Designing an antibody against SdhE

The target is the FAD assembly factor SdhE from Gammaproteobacteria.

Target sequence: MTQKAKLKWHCRRGMRELDLLLEGFLVNRYKALSAADRAGFERLLDCRNEDLMTWLIDGGSPQDEQLAGIVDQIRTQYSS

Starting antibody Fv, numbered sequentially along each chain: VH: QVQLQESGPGLVKPSETLSLTCTVSGFSVTKHLWHWVRQAPGKGLEWLGVIYNSPVTTYNTPFTSRLTISVDTSKNQFSLKLSSVTAADTAVYYCARTFRGLTDHWGQGTLVTVSS VL: EIVLTQSPDFQSVTPKEKVTITCRASQSVSSFLHWYQQKPDQSPKLLIKHASTSMSGIPSRFSGSGSGTDFTLTINSLEAEDAATYYCQQYLSTPDTFGQGTKLEIK

Predicted structure:
Amino acid sequence: MTQKAKLKWHCRRGMRELDLLLEGFLVNRYKALSAADRAGFERLLDCRNEDLMTWLIDGGSPQDEQLAGIVDQIRTQYSS
Amino acid sequence: QVQLQESGPGLVKPSETLSLTCTVSGFSVTKHLWHWVRQAPGKGLEWLGVIYNSPVTTYNTPFTSRLTISVDTSKNQFSLKLSSVTAADTAVYYCARTFRGLTDHWGQGTLVTVSS
Amino acid sequence: EIVLTQSPDFQSVTPKEKVTITCRASQSVSSFLHWYQQKPDQSPKLLIKHASTSMSGIPSRFSGSGSGTDFTLTINSLEAEDAATYYCQQYLSTPDTFGQGTKLEIK
């Protein structure tokens, strides 16, 4: 399984808006990210669905600065 | 202000394709999530599907074989095509926007009747 | 799919009275549940987000509560303008689902 296919699989969590935001970010922005930001996105995909829903959908922020940075980028693509 | 307006034929014959367009003004269709929801006369709300830029789509399970949602970025529109319609597809069709889990902007709705 | 069952289906209510509408989910939706109001010939209006948070501009007589599988919309001191159909919606799991609706009439 290729790295892109693994990431795509991790974006599909069975949750409507969350899945779309993660997959949309993967398709549109991932390749343009720095190595550090790619690693941050991969860390984000290991988080619990409830945390991702809070951060990406309901508007909370993670305390971890690397995760907060990636969350901000995903929300920027989605919102701006 | 984000504004949504549905347009399309109000009458469609059985077995044909129902086709609707939602014109978005005040904001880019390439951002946020864009939904189609319908409501049969006297009935409740039924979610049909959603599109996010690129496009990435998700459809409600009963509609996966008949429904296509697409975006026209040049016209700032998104559209619905529902094939092989029957009388059961008669409904008011709404387009709507979701931002951060909130579906807070809706079109006014357009009635589509499926009849011979 | 997560089924949402509302109670009651219909209620005729005197102004100034308290109204309670319930929504029961077939499996936990945590707090990822919204309440909508729909007046005749209008599109739905979002009232309460995330189980209990009122949207800006919603009268204080509306409140939401609950988590998991059992949710309640309360209207404290009903007004004539509150005649409408009310829907719960879960947005945790695909597909989105709505309750069947609760119609309130004023008498």
């Amino acid at each position: 399984m290729t790295q892109k296919a693994k990431l795509k699989w991790h974006c599909r969590r069975g949750m409507r808006e969350l899945d779309l935001l993660l997959e949309g970010f993967l398709v549109n922005r991932y390749k343009a990210l720095s190595a550090a930001d790619r690693a941050g996105f991969e860390r984000l995909l290991d988080c619990r669905n409830e945390d991702l829903m809070t951060w990406l959908i309901d508007g909370g922020s993670p305390q971890d600065e690397q995760l907060a940075g990636i969350v901000d980028q995903i929300r920027t693509q989605y919102s701006s | 202000q984000v504004q949504l307006q549905e347009s399309g034929p109000g009458l469609v014959k059985p077995s044909e394709t129902l086709s609707l367009t939602c014109t978005v003004s005040g904001f880019s269709v390439t951002k946020h999530l864009w939904h189609w929801v319908r409501q049969a006369p006297g009935k409740g709300l039924e979610w049909l599907g959603v599109i996010y830029n690129s496009p990435v789509t998700t459809y409600n399970t009963p509609f996966t074989s008949r429904l296509t949602i697409s975006v026209d970025t040049s016209k700032n529109q998104f559209s619905l095509k529902l094939s092989s319609v029957t009388a059961a597809d008669t409904a008011v069709y709404y387009c709507a926007r979701t931002f951060r889990g909130l579906t807070d902007h809706w079109g006014q709705g357009t009635l589509v009747t499926v009849s011979s | 799919e997560i089924v949402l069952t509302q109670s009651p289906d219909f209620q005729s209510v005197t102004p100034k009275e308290k109204v309670t509408i319930t929504c029961r989910a077939s499996q936990s939706v945590s707090s990822f549940l919204h309440w909508y109001q729909q007046k005749p010939d209008q599109s739905p209006k979002l009232l309460i987000k995330h189980a209990s948070t009122s949207m800006s501009g919603i009268p204080s007589r509306f409140s939401g509560s609950g988590s998991g599988t059992d949710f309640t919309l309360t209207i404290n001191s009903l007004e004539a303008e509150d005649a409408a159909t009310y829907y719960c919606q879960q947005y945790l799991s695909t597909p989105d689902t709505f309750g069947q609706g609760t119609k309130l009439e004023i008498k």

All structures and binding outcomes here are computed predictions, and none comes from an experiment.

1. Does leucine in place of light-chain Thr94 reduce binding to the target? Prediction: Yes, it reduces it. This CDR-L3 threonine rests against target Arg16 and hydrogen-bonds to the backbone of target Gly14 and Arg16. Leucine keeps the packing but loses those bonds, and heavy-chain His35 loses touch with the same arginine. The missing polar contacts probably explain the cost, and the starting design stands.

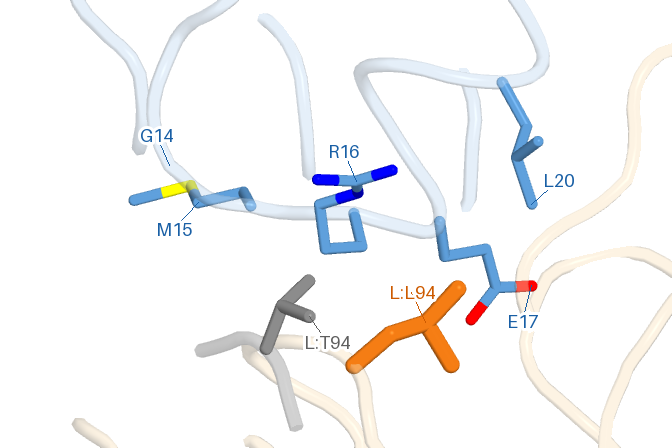
Leucine (orange) in place of light-chain Thr94 (gray), with target Gly14, Arg16 and Leu20 in blue. Here and below, any dashes link polar atoms that lie close in one sampled model; some don't hold up in repeat predictions, and the text doesn't count them.

2. What is your verdict on tryptophan in place of heavy-chain Thr98: tighter, looser or the same binding? Prediction: Much looser. Threonine, in CDR-H3, makes a backbone hydrogen bond with target Tyr78. With tryptophan, the antibody cannot be placed reliably on the target, perhaps because the double ring crowds the loop. Threonine stays.

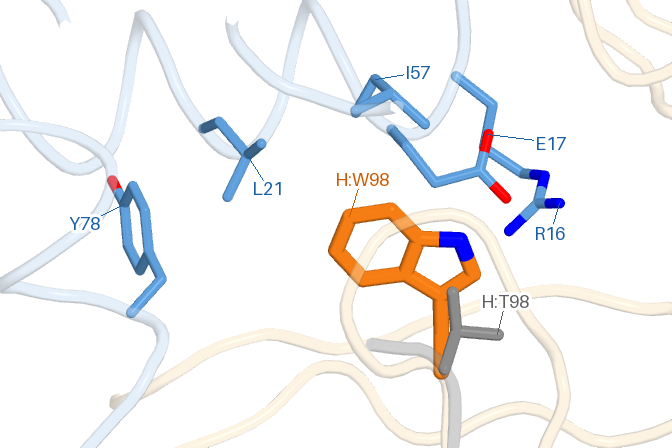
Tryptophan in place of heavy-chain Thr98, with target Arg16, Glu17 and Tyr78.

3. Can you tell whether isoleucine in place of heavy-chain Arg100 compromises binding? Prediction: Yes, severely. This CDR-H3 arginine makes backbone hydrogen bonds with target Glu17 and Tyr78, though it lies near the like charge of target Arg75. Isoleucine removes that repulsion yet yields no dependable complex, so arginine is kept. It may support the loop shape those bonds need.

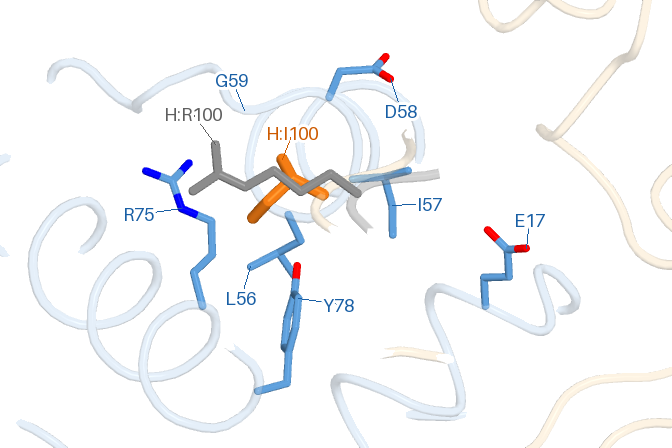
Isoleucine in place of heavy-chain Arg100, with target Glu17, Arg75 and Tyr78.

4. With threonine in place of heavy-chain Lys31, would binding suffer? Prediction: Yes, it would. From CDR-H1, lysine lies along target Tyr78 and Ser80 and hydrogen-bonds to the backbone of target Gln77. Threonine retains only the contact with the serine, probably because it is too short to span this stretch. The mutation is dropped.

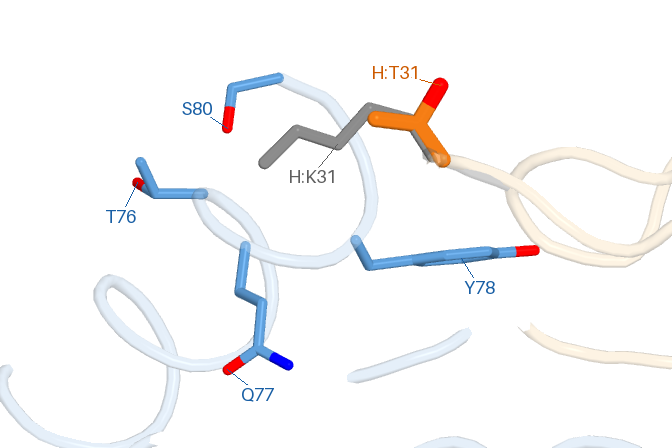
Threonine in place of heavy-chain Lys31, with target Gln77, Tyr78 and Ser80.

5. Does leucine in place of heavy-chain Arg100 reduce binding? Prediction: Yes, greatly. Where arginine has backbone bonds to target Glu17 and Tyr78, leucine leaves the binding arrangement uncertain. Leucine branches farther from the backbone than isoleucine, so their shared failure suggests that arginine's length or polarity matters more than branching. The starting design remains the best design so far.

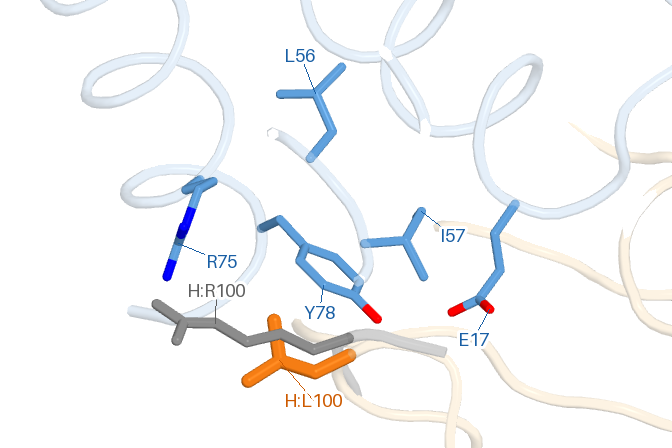
Leucine in place of heavy-chain Arg100, with target Glu17, Ile57 and Tyr78.

6. Is binding tighter, looser or the same with tryptophan in place of heavy-chain Val50? Prediction: Far looser. This CDR-H2 valine makes a compact hydrophobic contact with target Leu20. Tryptophan is hydrophobic too, but gives no trustworthy model of the complex, plausibly for lack of room. Valine is retained.

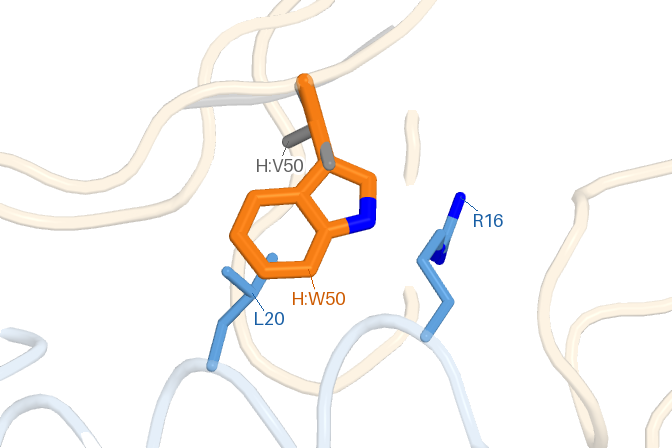
Tryptophan in place of heavy-chain Val50, overlaid on the earlier design's pose, with target Arg16 and Leu20.

7. Would you say tryptophan in place of heavy-chain His35 compromises binding? Prediction: Yes, badly. This CDR-H1 histidine sits against target Arg16, which also forms a salt bridge with light-chain Asp96. Tryptophan produces no convincing fit and is discarded. A larger ring may intrude on the space that the arginine occupies.

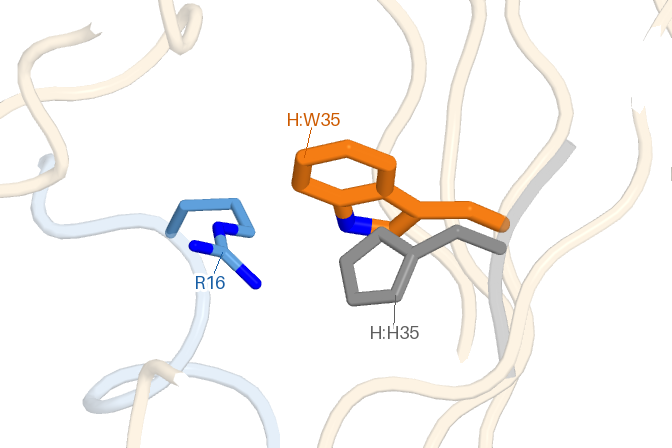
Tryptophan in place of heavy-chain His35, with target Arg16.

8. If methionine were put in place of heavy-chain Gly101, would binding suffer? Prediction: No, it would improve greatly. Glycine, in CDR-H3, offers only a backbone hydrogen bond with target Glu17. Methionine preserves it and settles against target Glu17, Met53 and Ile57, so its flexible, nonpolar side chain appears to cover a hydrophobic patch that glycine cannot reach. Elsewhere, heavy-chain Lys31 shifts its hydrogen bond from target Gln77 to Thr76, and light-chain Phe32 meets target Met15. Heavy-chain His32 and His35 lose their packing against target Tyr78 and Arg16, respectively. This becomes the best design so far.

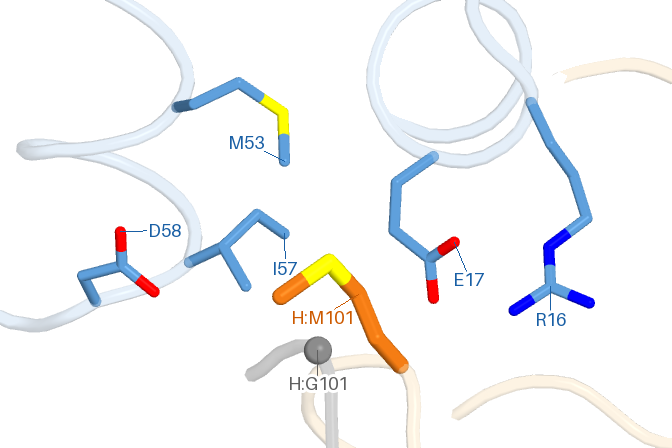
Methionine in place of heavy-chain Gly101, with target Glu17, Met53 and Ile57.

9. With that methionine carried forward, does tyrosine in place of light-chain Phe32 reduce binding? Prediction: No, binding roughly holds. The CDR-L1 phenylalanine touches target Met15 and Met53, while tyrosine touches only Met15. Heavy-chain Lys31 regains its bond to the backbone of target Gln77, which may offset the loss. With no clear gain, phenylalanine stays.

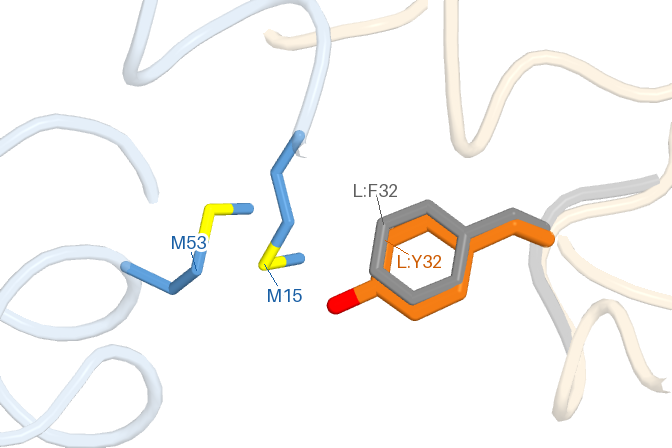
Tyrosine in place of light-chain Phe32, with target Met15 and Met53.

10. How do you judge tryptophan in place of light-chain Tyr91: tighter, looser or the same binding? Prediction: Much looser. In the best design so far, this CDR-L3 tyrosine only grazes target Arg16. Tryptophan presses against that arginine, while light-chain Thr94 loses contact with it. The bigger ring may disturb how the arginine is seated, outweighing heavy-chain hydrogen bonds gained with target Gln77 and Glu17. Tyrosine is kept.

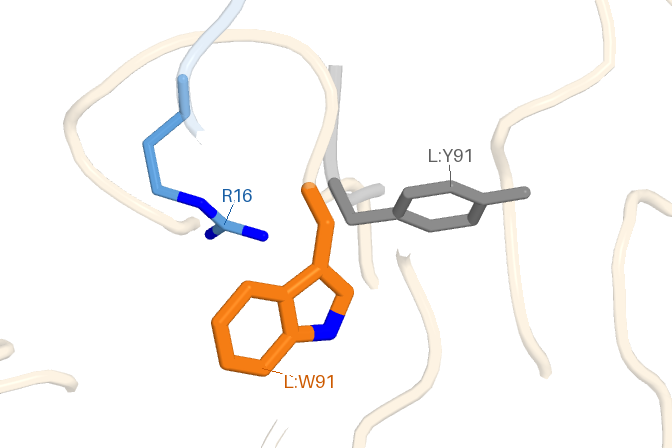
Tryptophan in place of light-chain Tyr91, with target Arg16.

11. Can you tell whether isoleucine in place of heavy-chain Thr98 compromises binding? Prediction: Yes, severely. Threonine now just brushes target Arg16, Glu17 and Tyr78. Isoleucine brushes only the glutamate, and heavy-chain Lys31 no longer rests on target Ser80. These small changes hardly explain the result, but since tryptophan also fails here, the loop may need a small, polar residue. Threonine remains.

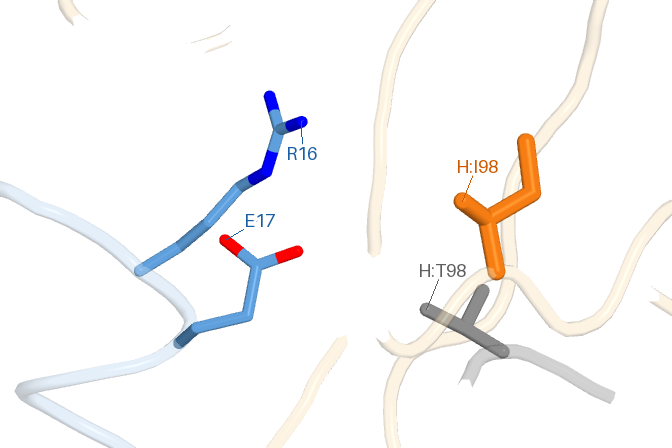
Isoleucine in place of heavy-chain Thr98, with target Arg16 and Glu17.

12. With aspartate in place of heavy-chain Met101, would binding suffer? Prediction: Yes, greatly. Methionine lies against target Glu17, Met53 and Ile57, whereas aspartate gives no reliable bound structure. A negative charge probably suits neither the glutamate nor the hydrophobic patch, a problem that glycine and methionine both avoid. Methionine stays.

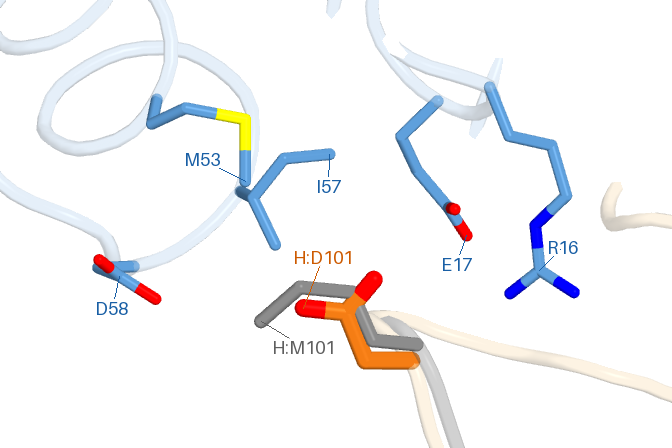
Aspartate in place of heavy-chain Met101, overlaid on the earlier design's pose, with target Glu17, Met53 and Ile57.

13. Does tryptophan in place of heavy-chain Tyr52 reduce binding? Prediction: Yes, sharply. This CDR-H2 tyrosine nestles among target Leu20, Leu21, Gly24 and Tyr78 and hydrogen-bonds to the backbone of the last. Tryptophan keeps those neighbours and adds target Gln77, but loses the bond. Elsewhere, packing is gained by heavy-chain His35 and Val56 and lost by heavy-chain Lys31 and light-chain Thr94. Tyrosine's hydroxyl and fit seem to matter more than extra surface, and it is retained.

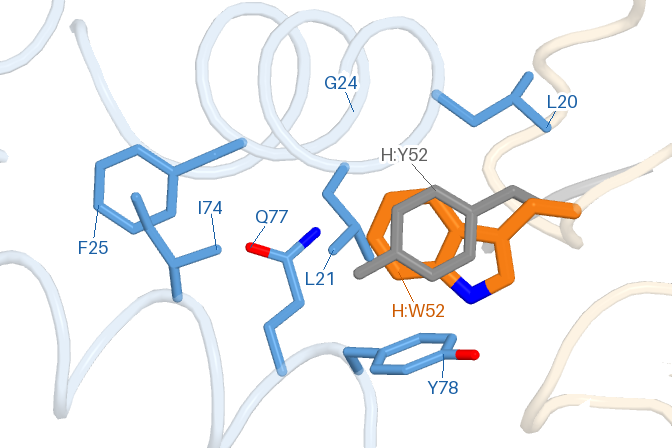
Tryptophan in place of heavy-chain Tyr52, with target Leu20, Leu21, Gly24 and Tyr78.

14. Is binding tighter, looser or the same with tyrosine in place of heavy-chain Leu33? Prediction: Far looser. This CDR-H1 leucine fits against target Leu20 and Tyr78. Tyrosine leaves no well-defined complex, possibly because its rigid ring and hydroxyl are ill suited to a snug, nonpolar site. The mutation is set aside.

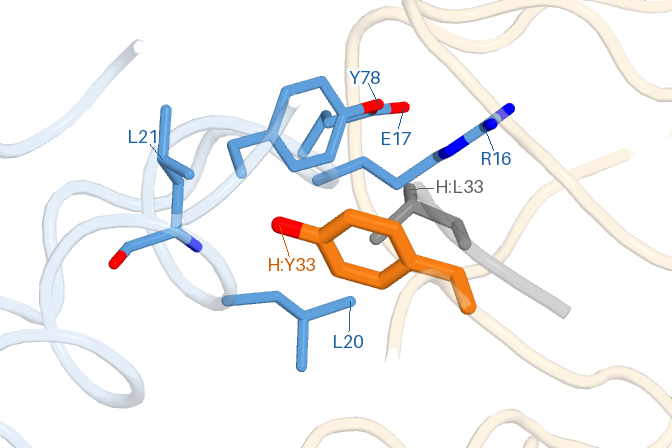
Tyrosine in place of heavy-chain Leu33, with target Leu20, Leu21 and Tyr78.

15. In the best design so far, which carries heavy-chain Met101, would you say leucine in place of light-chain Thr94 compromises binding? Prediction: It doesn't; it strengthens it. Here threonine merely leans on target Arg16, without the hydrogen bonds it makes in the starting design. Leucine keeps that contact and reaches target Leu20. Meanwhile, heavy-chain Met101 gains a backbone hydrogen bond with target Arg16, and light-chain Tyr91 closes against that arginine. The mutation that hurts in design 1 probably helps now because it adds hydrophobic contact with no polar bonds left to sacrifice. It is carried forward.

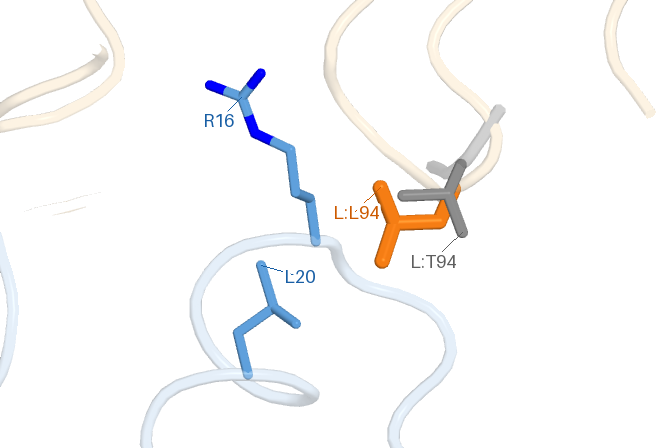
Leucine in place of light-chain Thr94, with target Arg16 and Leu20.

The best design overall combines heavy-chain Met101 with light-chain Leu94. It is predicted to bind far better than the starting antibody, and its interface is modelled with confidence.

Final sequence: VH: QVQLQESGPGLVKPSETLSLTCTVSGFSVTKHLWHWVRQAPGKGLEWLGVIYNSPVTTYNTPFTSRLTISVDTSKNQFSLKLSSVTAADTAVYYCARTFRMLTDHWGQGTLVTVSS VL: EIVLTQSPDFQSVTPKEKVTITCRASQSVSSFLHWYQQKPDQSPKLLIKHASTSMSGIPSRFSGSGSGTDFTLTINSLEAEDAATYYCQQYLSLPDTFGQGTKLEIK

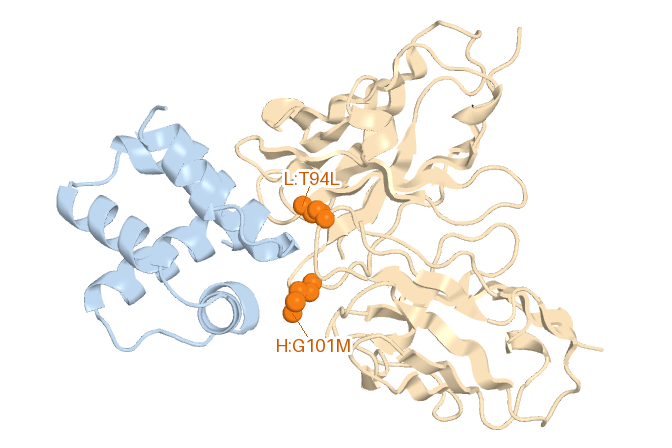
The whole final complex, with the target pale blue, the antibody pale orange and the mutated side chains as orange spheres.

The predictions favor a flexible, nonpolar side chain at heavy-chain position 101, reaching target Met53 and Ile57. Once methionine is there, they also favor leucine at light-chain position 94, against target Arg16 and Leu20. Light-chain Tyr91 and the negatively charged light-chain Asp96 help hold that arginine, while light-chain position 32 accepts either phenylalanine or tyrosine beside target Met15.

Around target Leu20 and Tyr78, they favor keeping the heavy chain as it is: compact hydrophobic residues at Leu33 and Val50, a hydrogen-bonding ring at Tyr52, long, basic side chains at Lys31 and Arg100, and a small, polar one at Thr98.

They disfavor aspartate at heavy-chain position 101, leucine or isoleucine at heavy-chain position 100, and extra bulk at heavy-chain positions 33, 35, 50, 52 and 98 or light-chain position 91. The modelled gains come from extending nonpolar side chains toward nearby hydrophobic surface, while every tryptophan tried is predicted to weaken binding greatly.